Researcher: The site on heat shock protein HspQ mixes aromatic and aliphatic side chains with acidic ones, so a binder has to cover greasy surface without leaving carboxylates short of partners. We start from a nanobody, with residues numbered sequentially along each chain rather than by an antibody scheme.

The target is: MSKTSFAKFGIGQVIRHRVYEFRGVVFDVDPEFADCSGTHDAILVELRSRRDQPFYYLFAENDQNPYIAYVSEQNLMPDPTDEPVSHPQLDHLFARDENGGYRWRNVMIN

The starting nanobody is: QVQLVESGGGLVQPGRSLRLSCAASGYTGIIALSAWYRQAPGKQRELVASITKSGRINYADSVKGRFTISRDNGKNTVYLQMNSLKPEDTAVYYCNVLGNGYWGQGTQVTVSS

Folding the sequences together gives this model.
């Protein structure tokens, strides 16, 4: 029984949920499913996913209450749009790069 | 109800150290992303440091090399070790659980000679 160690999506990448179609930005990843009880501030978005694949933490868009989503790789796809993601905490931690993704913000106060 | 409680602030002389703690209640697991912010009188709140569940850390340039963020994986507690304190570090320090918008009430740090 082999497990994949390669994550398809990287930190700062904009992705979309395949079924629910919400967008988010990856800020952390587990190489396989971690116990849901260990991520209280993240909402597990589960659709009968296998546990032996990468699971991603996302700053997820929501019109009312932006949140952190925890989603299996099989339920995610690259976001085909070139639109910024709307999440208030994203602006504090990441900056938009030239390729439409995000990188950790290095804030230079001058 | 989720609550964040900061502690460890105080009045210290320049060059001294303080260790801040942020205890989260109402949580039953490990927090995915935690941060320390600070706000000086008349200024906007600014990010000081952040840490994710996997240990990915980011620091503001003004504190890099002097401050260290850490967490206790067995508790929902995040720490900020502040060394070589300067008067410019004077502020109310807040911890925040990013993603759900909860803020603590803050702890005052005052650095003066």
């Amino acid at each position: 029984m082999s497990k994949t160690s390669f994550a398809k999506f990287g930190i700062g990448q904009v992705i979309r949920h395949r079924v629910y179609e919400f967008r988010g930005v990856v800020f952390d990843v587990d190489p396989e499913f971690a116990d849901c009880s260990g991520t209280h501030d993240a909402i597990l978005v589960e659709l009968r996913s296998r546990r032996d694949q990468p699971f991603y933490y996302l700053f997820a868009e929501n019109d009312q209450n932006p949140y952190i989503a925890y989603v299996s790789e099989q339920n995610l796809m690259p976001d085909p749009t070139d639109e910024p993601v709307s999440h208030p905490q994203l602006d504090h931690l990441f900056a938009r790069d030239e390729n439409g993704g995000y990188r950790w913000r290095n804030v230079m106060i001058n | 109800q989720v609550q964040l409680v900061e502690s460890g602030g105080g009045l210290v002389q320049p060059g001294r150290s303080l260790r801040l703690s942020c205890a989260a209640s109402g949580y039953t697991g490990i927090i995915a992303l935690s941060a320390w912010y600070r706000q000086a009188p008349g200024k906007q709140r600014e990010l000081v440091a952040s840490i994710t569940k996997s240990g990915r850390i980011n620091y503001a340039d003004s504190v890099k090399g002097r401050f260290t963020i850490s967490r206790d994986n067995g508790k929902n507690t995040v720490y900020l070790q502040m060394n070589s304190l300067k008067p410019e570090d004077t502020a109310v320090y807040y911890c925040n659980v990013l993603g759900n918008g909860y803020w603590g009430q803050g702890t005052q740090v005052t650095v003066s000679s």

Modeller: Every structure and outcome here comes from computation, with no assay behind it.

Researcher: What does Asn100Lys do in the binder's CDR3?

Modeller: It is predicted to be harmless, with no gain, so the parent sequence stays. Asn100 only grazes the target's Asp41, and lysine finds no lasting partner despite that nearby negative charge.

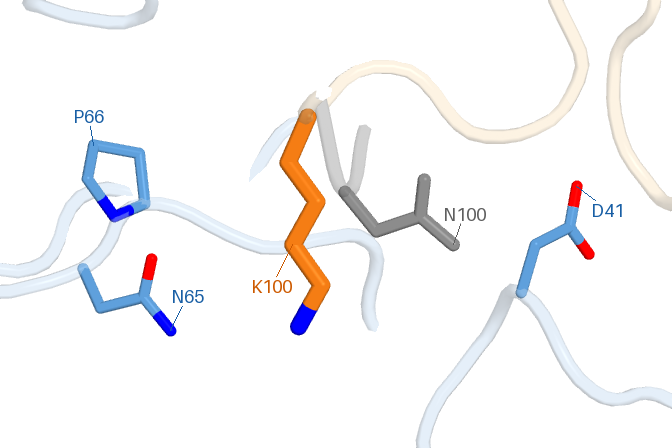
Asn100Lys near the target's Asp41, Asn65 and Pro66, with the old side chain gray, the new one orange and target residues blue. These views use one predicted model apiece and draw its polar contacts as dashes; only those that persist from model to model count as bonds in the text.

Researcher: And Gly29Gln/Leu98Gln, in CDR1 and CDR3?

Modeller: The predicted effect is neutral, and neither is kept. Gln29 settles against the target's Thr39, while Gln98 gives up leucine's packing on Gln89 and Leu93. CDR1 loses backbone hydrogen bonds as new bonds form elsewhere, so the changes may cancel.

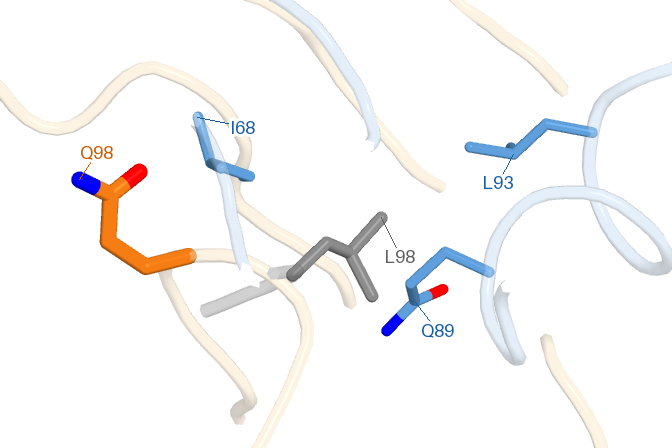
Leu98Gln with the target's Ile68, Gln89 and Leu93.

Researcher: What about Tyr27His/Thr52Asn, in CDR1 and CDR2?

Modeller: Predicted binding is far weaker, and the variant has no reliable placement. In the parent sequence, Tyr27 rests on the target's His40, and Thr52 packs against Phe27 and Trp104 while hydrogen bonding to Asp28. Threonine's methyl and hydroxyl seem suited to that mixed surface, but either edit could be responsible.

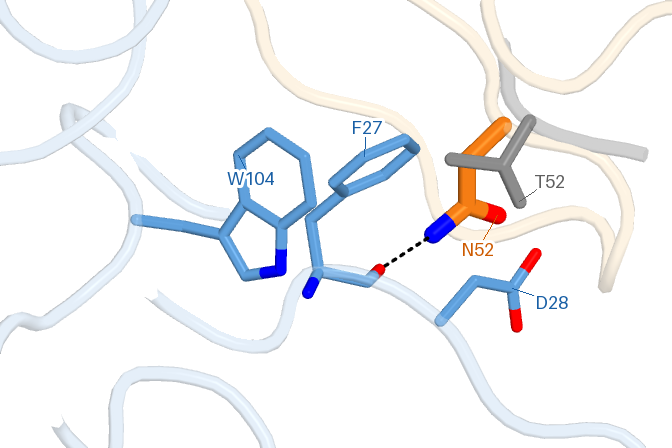
Thr52Asn with the target's Phe27, Asp28 and Trp104.

Researcher: How does Leu33Asp/Arg56Gln/Asn96Tyr/Gly101Pro fare, across all three CDRs?

Modeller: It is predicted to be very harmful, leaving no trustworthy binding geometry. Leu33 normally sits against the target's Phe27, Phe59 and Leu93, where burying a carboxylate should be costly. Arg56's salt bridge to the target's Asp28 also needs the charge that glutamine lacks. The four edits cannot be separated.

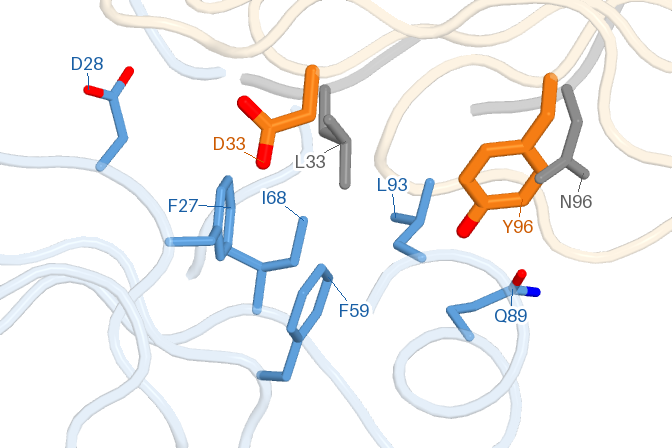
Leu33Asp/Asn96Tyr laid onto the earlier design's pose, with the target's Phe27, Phe59, Gln89 and Leu93.

Researcher: And Leu33Phe alone?

Modeller: The predicted effect is positive, and this becomes the parent sequence. Phe33 keeps leucine's three hydrophobic partners, reaches the target's Gln89 and adds a backbone hydrogen bond to Asp41. The larger ring probably fills the patch better. The gain comes even though the binder's Arg56 loses its salt bridge.

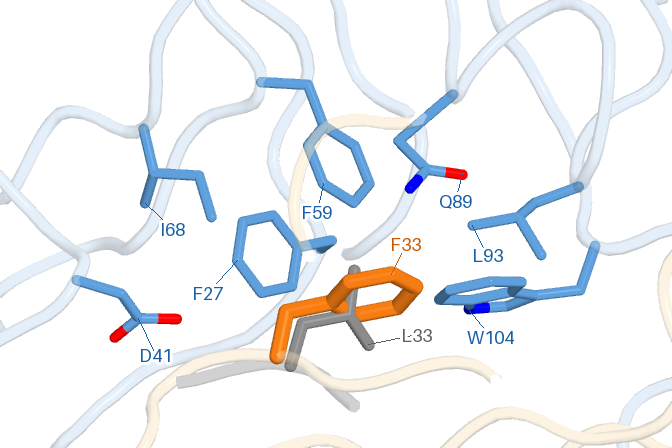
Leu33Phe among the target's Phe27, Asp41, Phe59, Gln89 and Leu93.

Researcher: What follows from Ala32Leu/Thr52Val/Asn58Tyr/Gly101Ser, again in all three CDRs?

Modeller: Predicted binding is weaker. Leu32 touches more of the target but loses alanine's backbone bond to Asp41. Val52 cannot hydrogen bond to the target's Asp28, and Tyr58 drops asparagine's bond to the Asn106 backbone. Trading these bonds for bulk and grease may explain the loss.

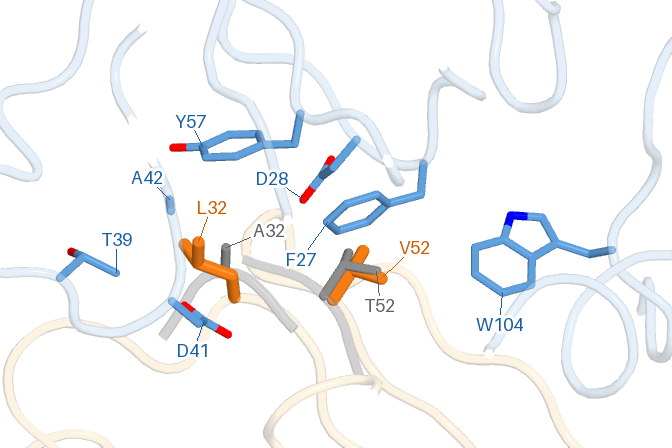
Ala32Leu/Thr52Val with the target's Phe27, Asp28, Asp41 and Tyr57.

Researcher: What about Tyr27Phe/Asn58Asp, in CDR1 and CDR2?

Modeller: The pair is predicted to be harmful. Without its hydroxyl, binder residue 27 no longer hydrogen bonds to the backbone of the target's His40 and Asp41. Asp58 only skims Trp104 and Asn106, where asparagine packs and bonds. Either loss could matter.

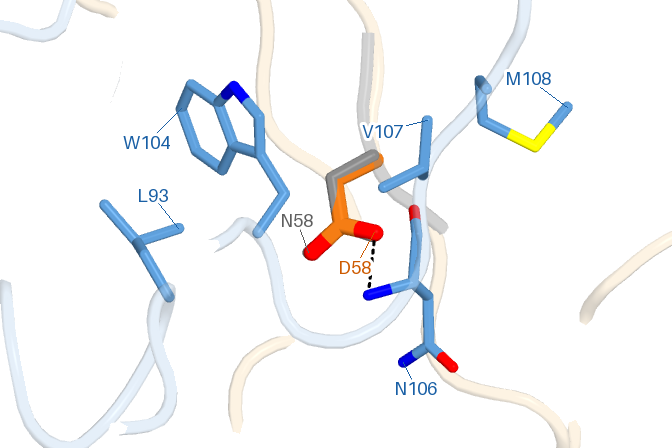
Asn58Asp beside the target's Trp104, Asn106 and Met108.

Researcher: And Gly29Ala/Tyr59Phe/Leu98Gly/Asn100Trp, spread over the three CDRs?

Modeller: Predicted binding is stronger, and all four join the parent sequence. Trp100 lies against the target's helix at Pro88, Gln89 and His92, where asparagine has no steady partner. Ala29 meets the target's His40. Gly98 and the binder's Phe59 exchange packing for backbone bonds to Asp41 and Asn106, respectively. The broad indole is a plausible contributor, though the credit belongs to the group.

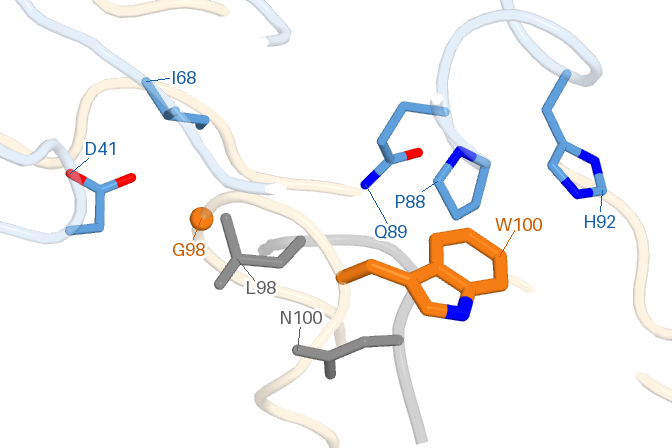
Leu98Gly/Asn100Trp, with the old binder laid onto the new pose, near the target's Asp41, Pro88, Gln89 and His92.

Researcher: How about Tyr27Phe/Phe33His in CDR1?

Modeller: The predicted effect is strongly negative, with no dependable pose. Histidine is smaller and more polar than Phe33, so it probably suits the target's Phe27, Phe59 and Leu93 poorly. The binder's Tyr27, which lies along Thr39 to Asp41, changes too and may share the blame.

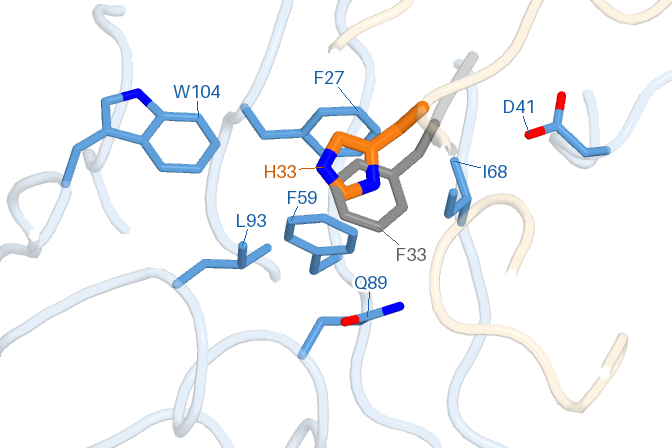
Phe33His laid onto the earlier design's pose, with the target's Phe27, Phe59 and Leu93.

Researcher: What does Gly101Gln/Tyr102Gln do in CDR3?

Modeller: It is predicted to be helpful, and both edits enter the parent sequence. Gln101 hydrogen bonds to the target's Asn65 and the backbone of Pro66, where glycine makes no lasting contact. Position 102 stays off the target with either residue, so the long amide at 101 is the likelier cause.

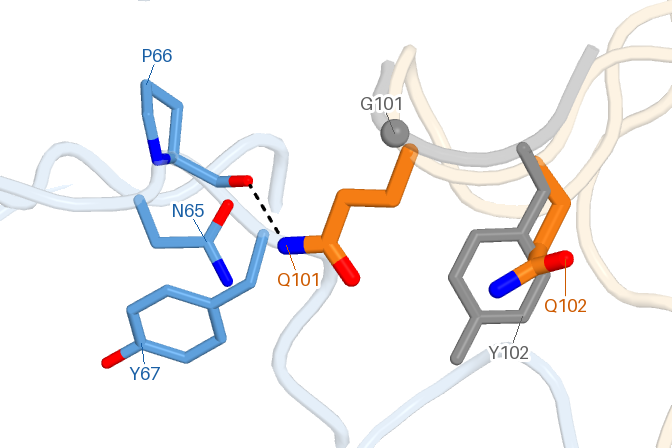
Gly101Gln/Tyr102Gln near the target's Asn65, Pro66 and Tyr67.

Researcher: And Tyr27Phe/Thr28Asn/Ala29Glu/Ala32Ile, all in CDR1?

Modeller: Predicted binding is much weaker. Asn28 loses threonine's hydrogen bonds to the backbone of the target's Ser37 and Thr39, and Glu29 abandons alanine's packing on Cys36 and His40. Ile32 adds packing, but neighbouring binder residues lose their hold. The close fit between the two loops appears to be disturbed.

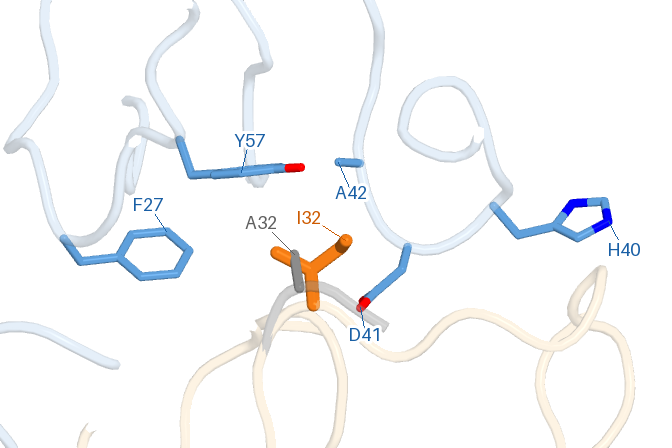
Ala32Ile with the target's Phe27, Asp41 and Tyr57.

Researcher: What about Thr28Val/Ile31Val in the same loop?

Modeller: The predicted effect is negative. Val28 has threonine's shape without its hydroxyl, and the bonds to the target's Ser37 and Thr39 disappear. The shorter Val31 no longer packs on Asp41. Both plausibly loosen CDR1.

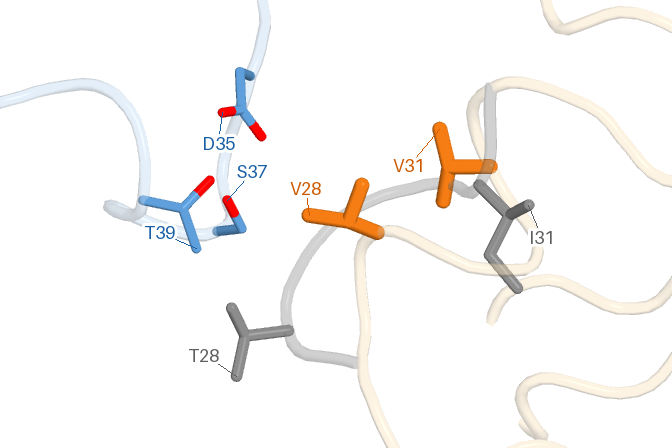
Thr28Val/Ile31Val, with the old binder laid onto the new pose, near the target's Asp35, Ser37 and Thr39.

Researcher: And Asn58Glu by itself, in CDR2?

Modeller: This edit is predicted to be harmful. Both side chains pack on the target's Trp104, so the local contacts do not explain it. Farther away, the binder's Thr28 loses its bond to Ser37, and Leu47 its packing on His92.

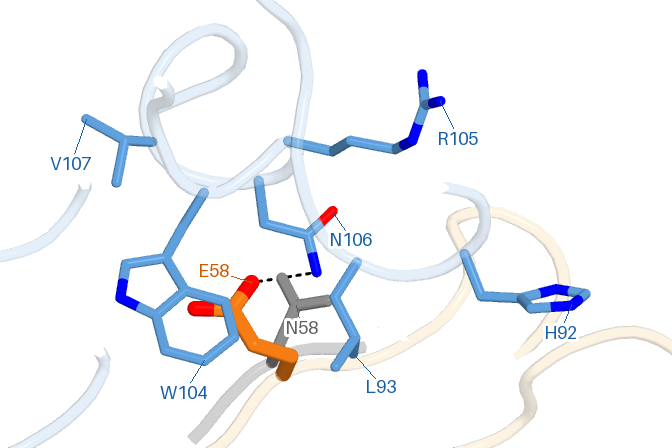
Asn58Glu beside the target's His92, Trp104 and Asn106.

Researcher: How does Arg56Phe/Gly98Ala turn out, in CDR2 and CDR3?

Modeller: It is predicted to be very harmful. Phe56 extends arginine's packing on the target's Trp104 to Ile11 and Ile109, while Ala98, like glycine, hardly touches anything. However, the binder's Thr28, Ile30 and Asn96 each lose a hydrogen bond, so either edit may shift the overall fit.

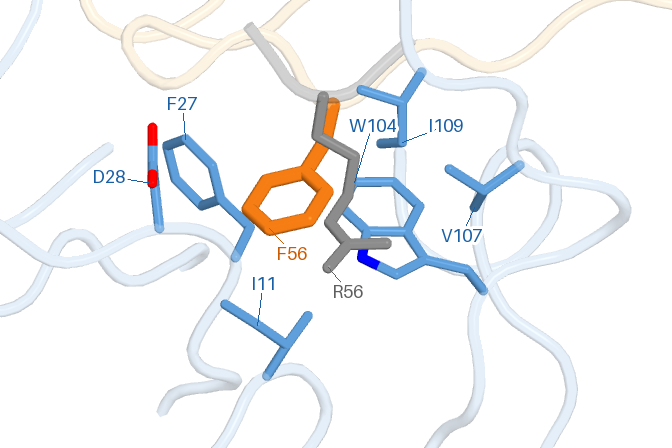
Arg56Phe with the target's Ile11, Trp104 and Ile109.

Researcher: What about Asn58Ile/Trp100Asn, in those same loops?

Modeller: Predicted binding falls sharply. Ile58 keeps the target's Trp104 and adds Leu93, but Asn100 leaves Pro88, Gln89 and His92 without the indole. The binder's Gln101 also loses its bond to Pro66. Removing tryptophan is a likely cause, although position 58 is sensitive too.

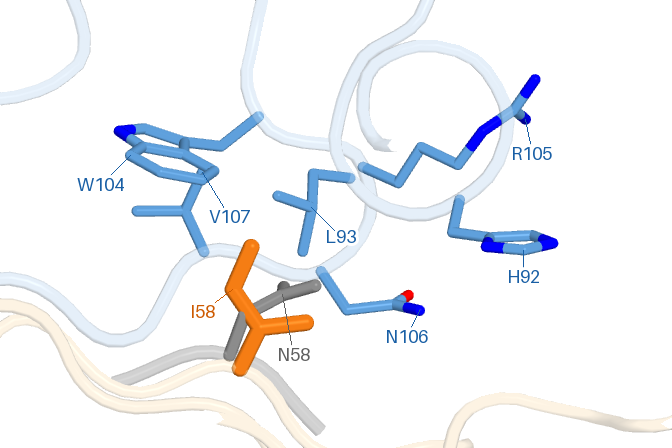
Asn58Ile beside the target's Leu93, Trp104 and Asn106.

Researcher: And Thr28Leu/Ile30Leu in CDR1?

Modeller: The predicted effect is strongly negative. Leu28 merely brushes the target's Ser37, with none of threonine's hydrogen bonds, and Leu30 loses the backbone bond to His40. Binder residues 29, 31 and 32 lose contacts as well, suggesting that much of the loop lets go.

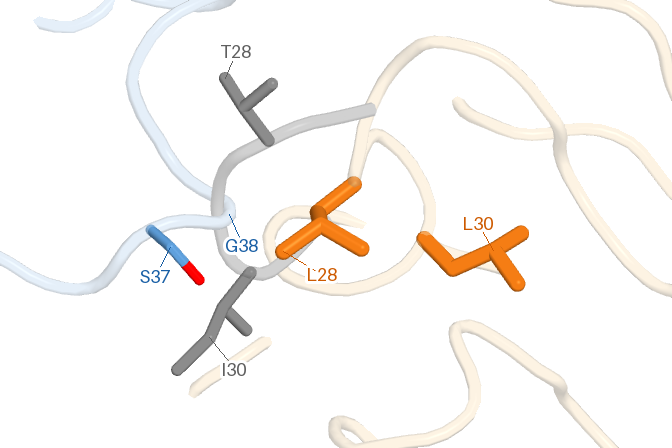
Thr28Leu/Ile30Leu, with the old binder laid onto the new pose, near the target's Ser37 and Gly38.

Researcher: What does Ile57Arg/Trp100Val do, in CDR2 and CDR3?

Modeller: Predicted binding is weaker. Ile57 only grazes the target's Val107, and arginine finds no partner. Val100 makes none of tryptophan's helix contacts, which suggests that this position needs size as well as hydrophobicity.

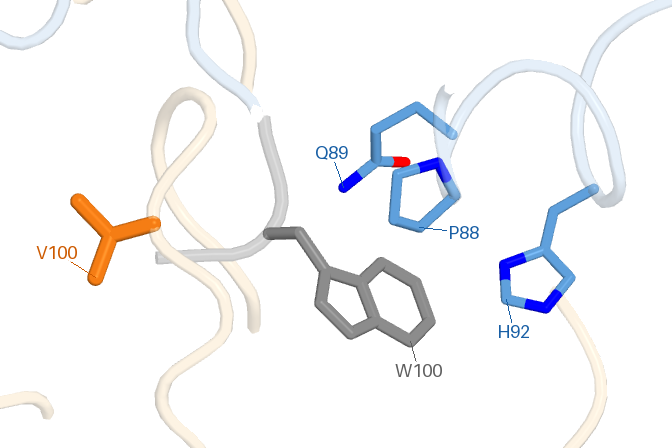
Trp100Val with the target's Pro88, Gln89 and His92.

Researcher: Which design comes out best overall?

Modeller: The one carrying Gly29Ala/Leu33Phe/Tyr59Phe/Leu98Gly/Asn100Trp/Gly101Gln/Tyr102Gln. Its predicted binding is far stronger than the starting nanobody's, and its interface is modelled with confidence.

Its sequence is: QVQLVESGGGLVQPGRSLRLSCAASGYTAIIAFSAWYRQAPGKQRELVASITKSGRINFADSVKGRFTISRDNGKNTVYLQMNSLKPEDTAVYYCNVGGWQQWGQGTQVTVSS

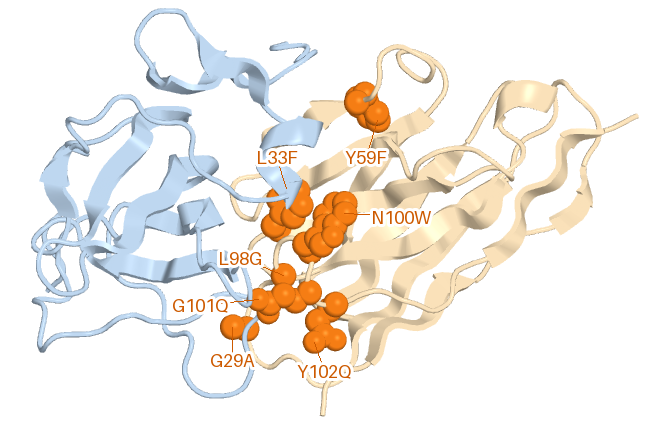
The whole final complex, with the target pale blue, the binder pale orange and side chains that differ from the start as orange spheres.

Researcher: So what does this target want from a binder?

Modeller: The predictions favor phenylalanine at binder position 33, against the target's Phe27, Phe59 and Leu93, the only gain traced to a single edit. They also favor tryptophan at 100 on the helix and glutamine at 101 reaching Asn65 and Pro66.

Along the target's loop from Cys36 to Asp41, they favor Tyr27, the hydroxyl of Thr28, small residues at 29 and 32, and isoleucines at 30 and 31. In CDR2, Thr52, Lys53 and Ser54 supply polar partners for the target's Asp28 and Asp30, while Arg56 and Asn58 rest on Trp104.

They argue against polar or charged residues at 33, smaller ones at 100, acids at 58, and extra packing that costs hydrogen bonds. Most of these preferences come from combined edits, so they are firmer as a pattern than at any single position.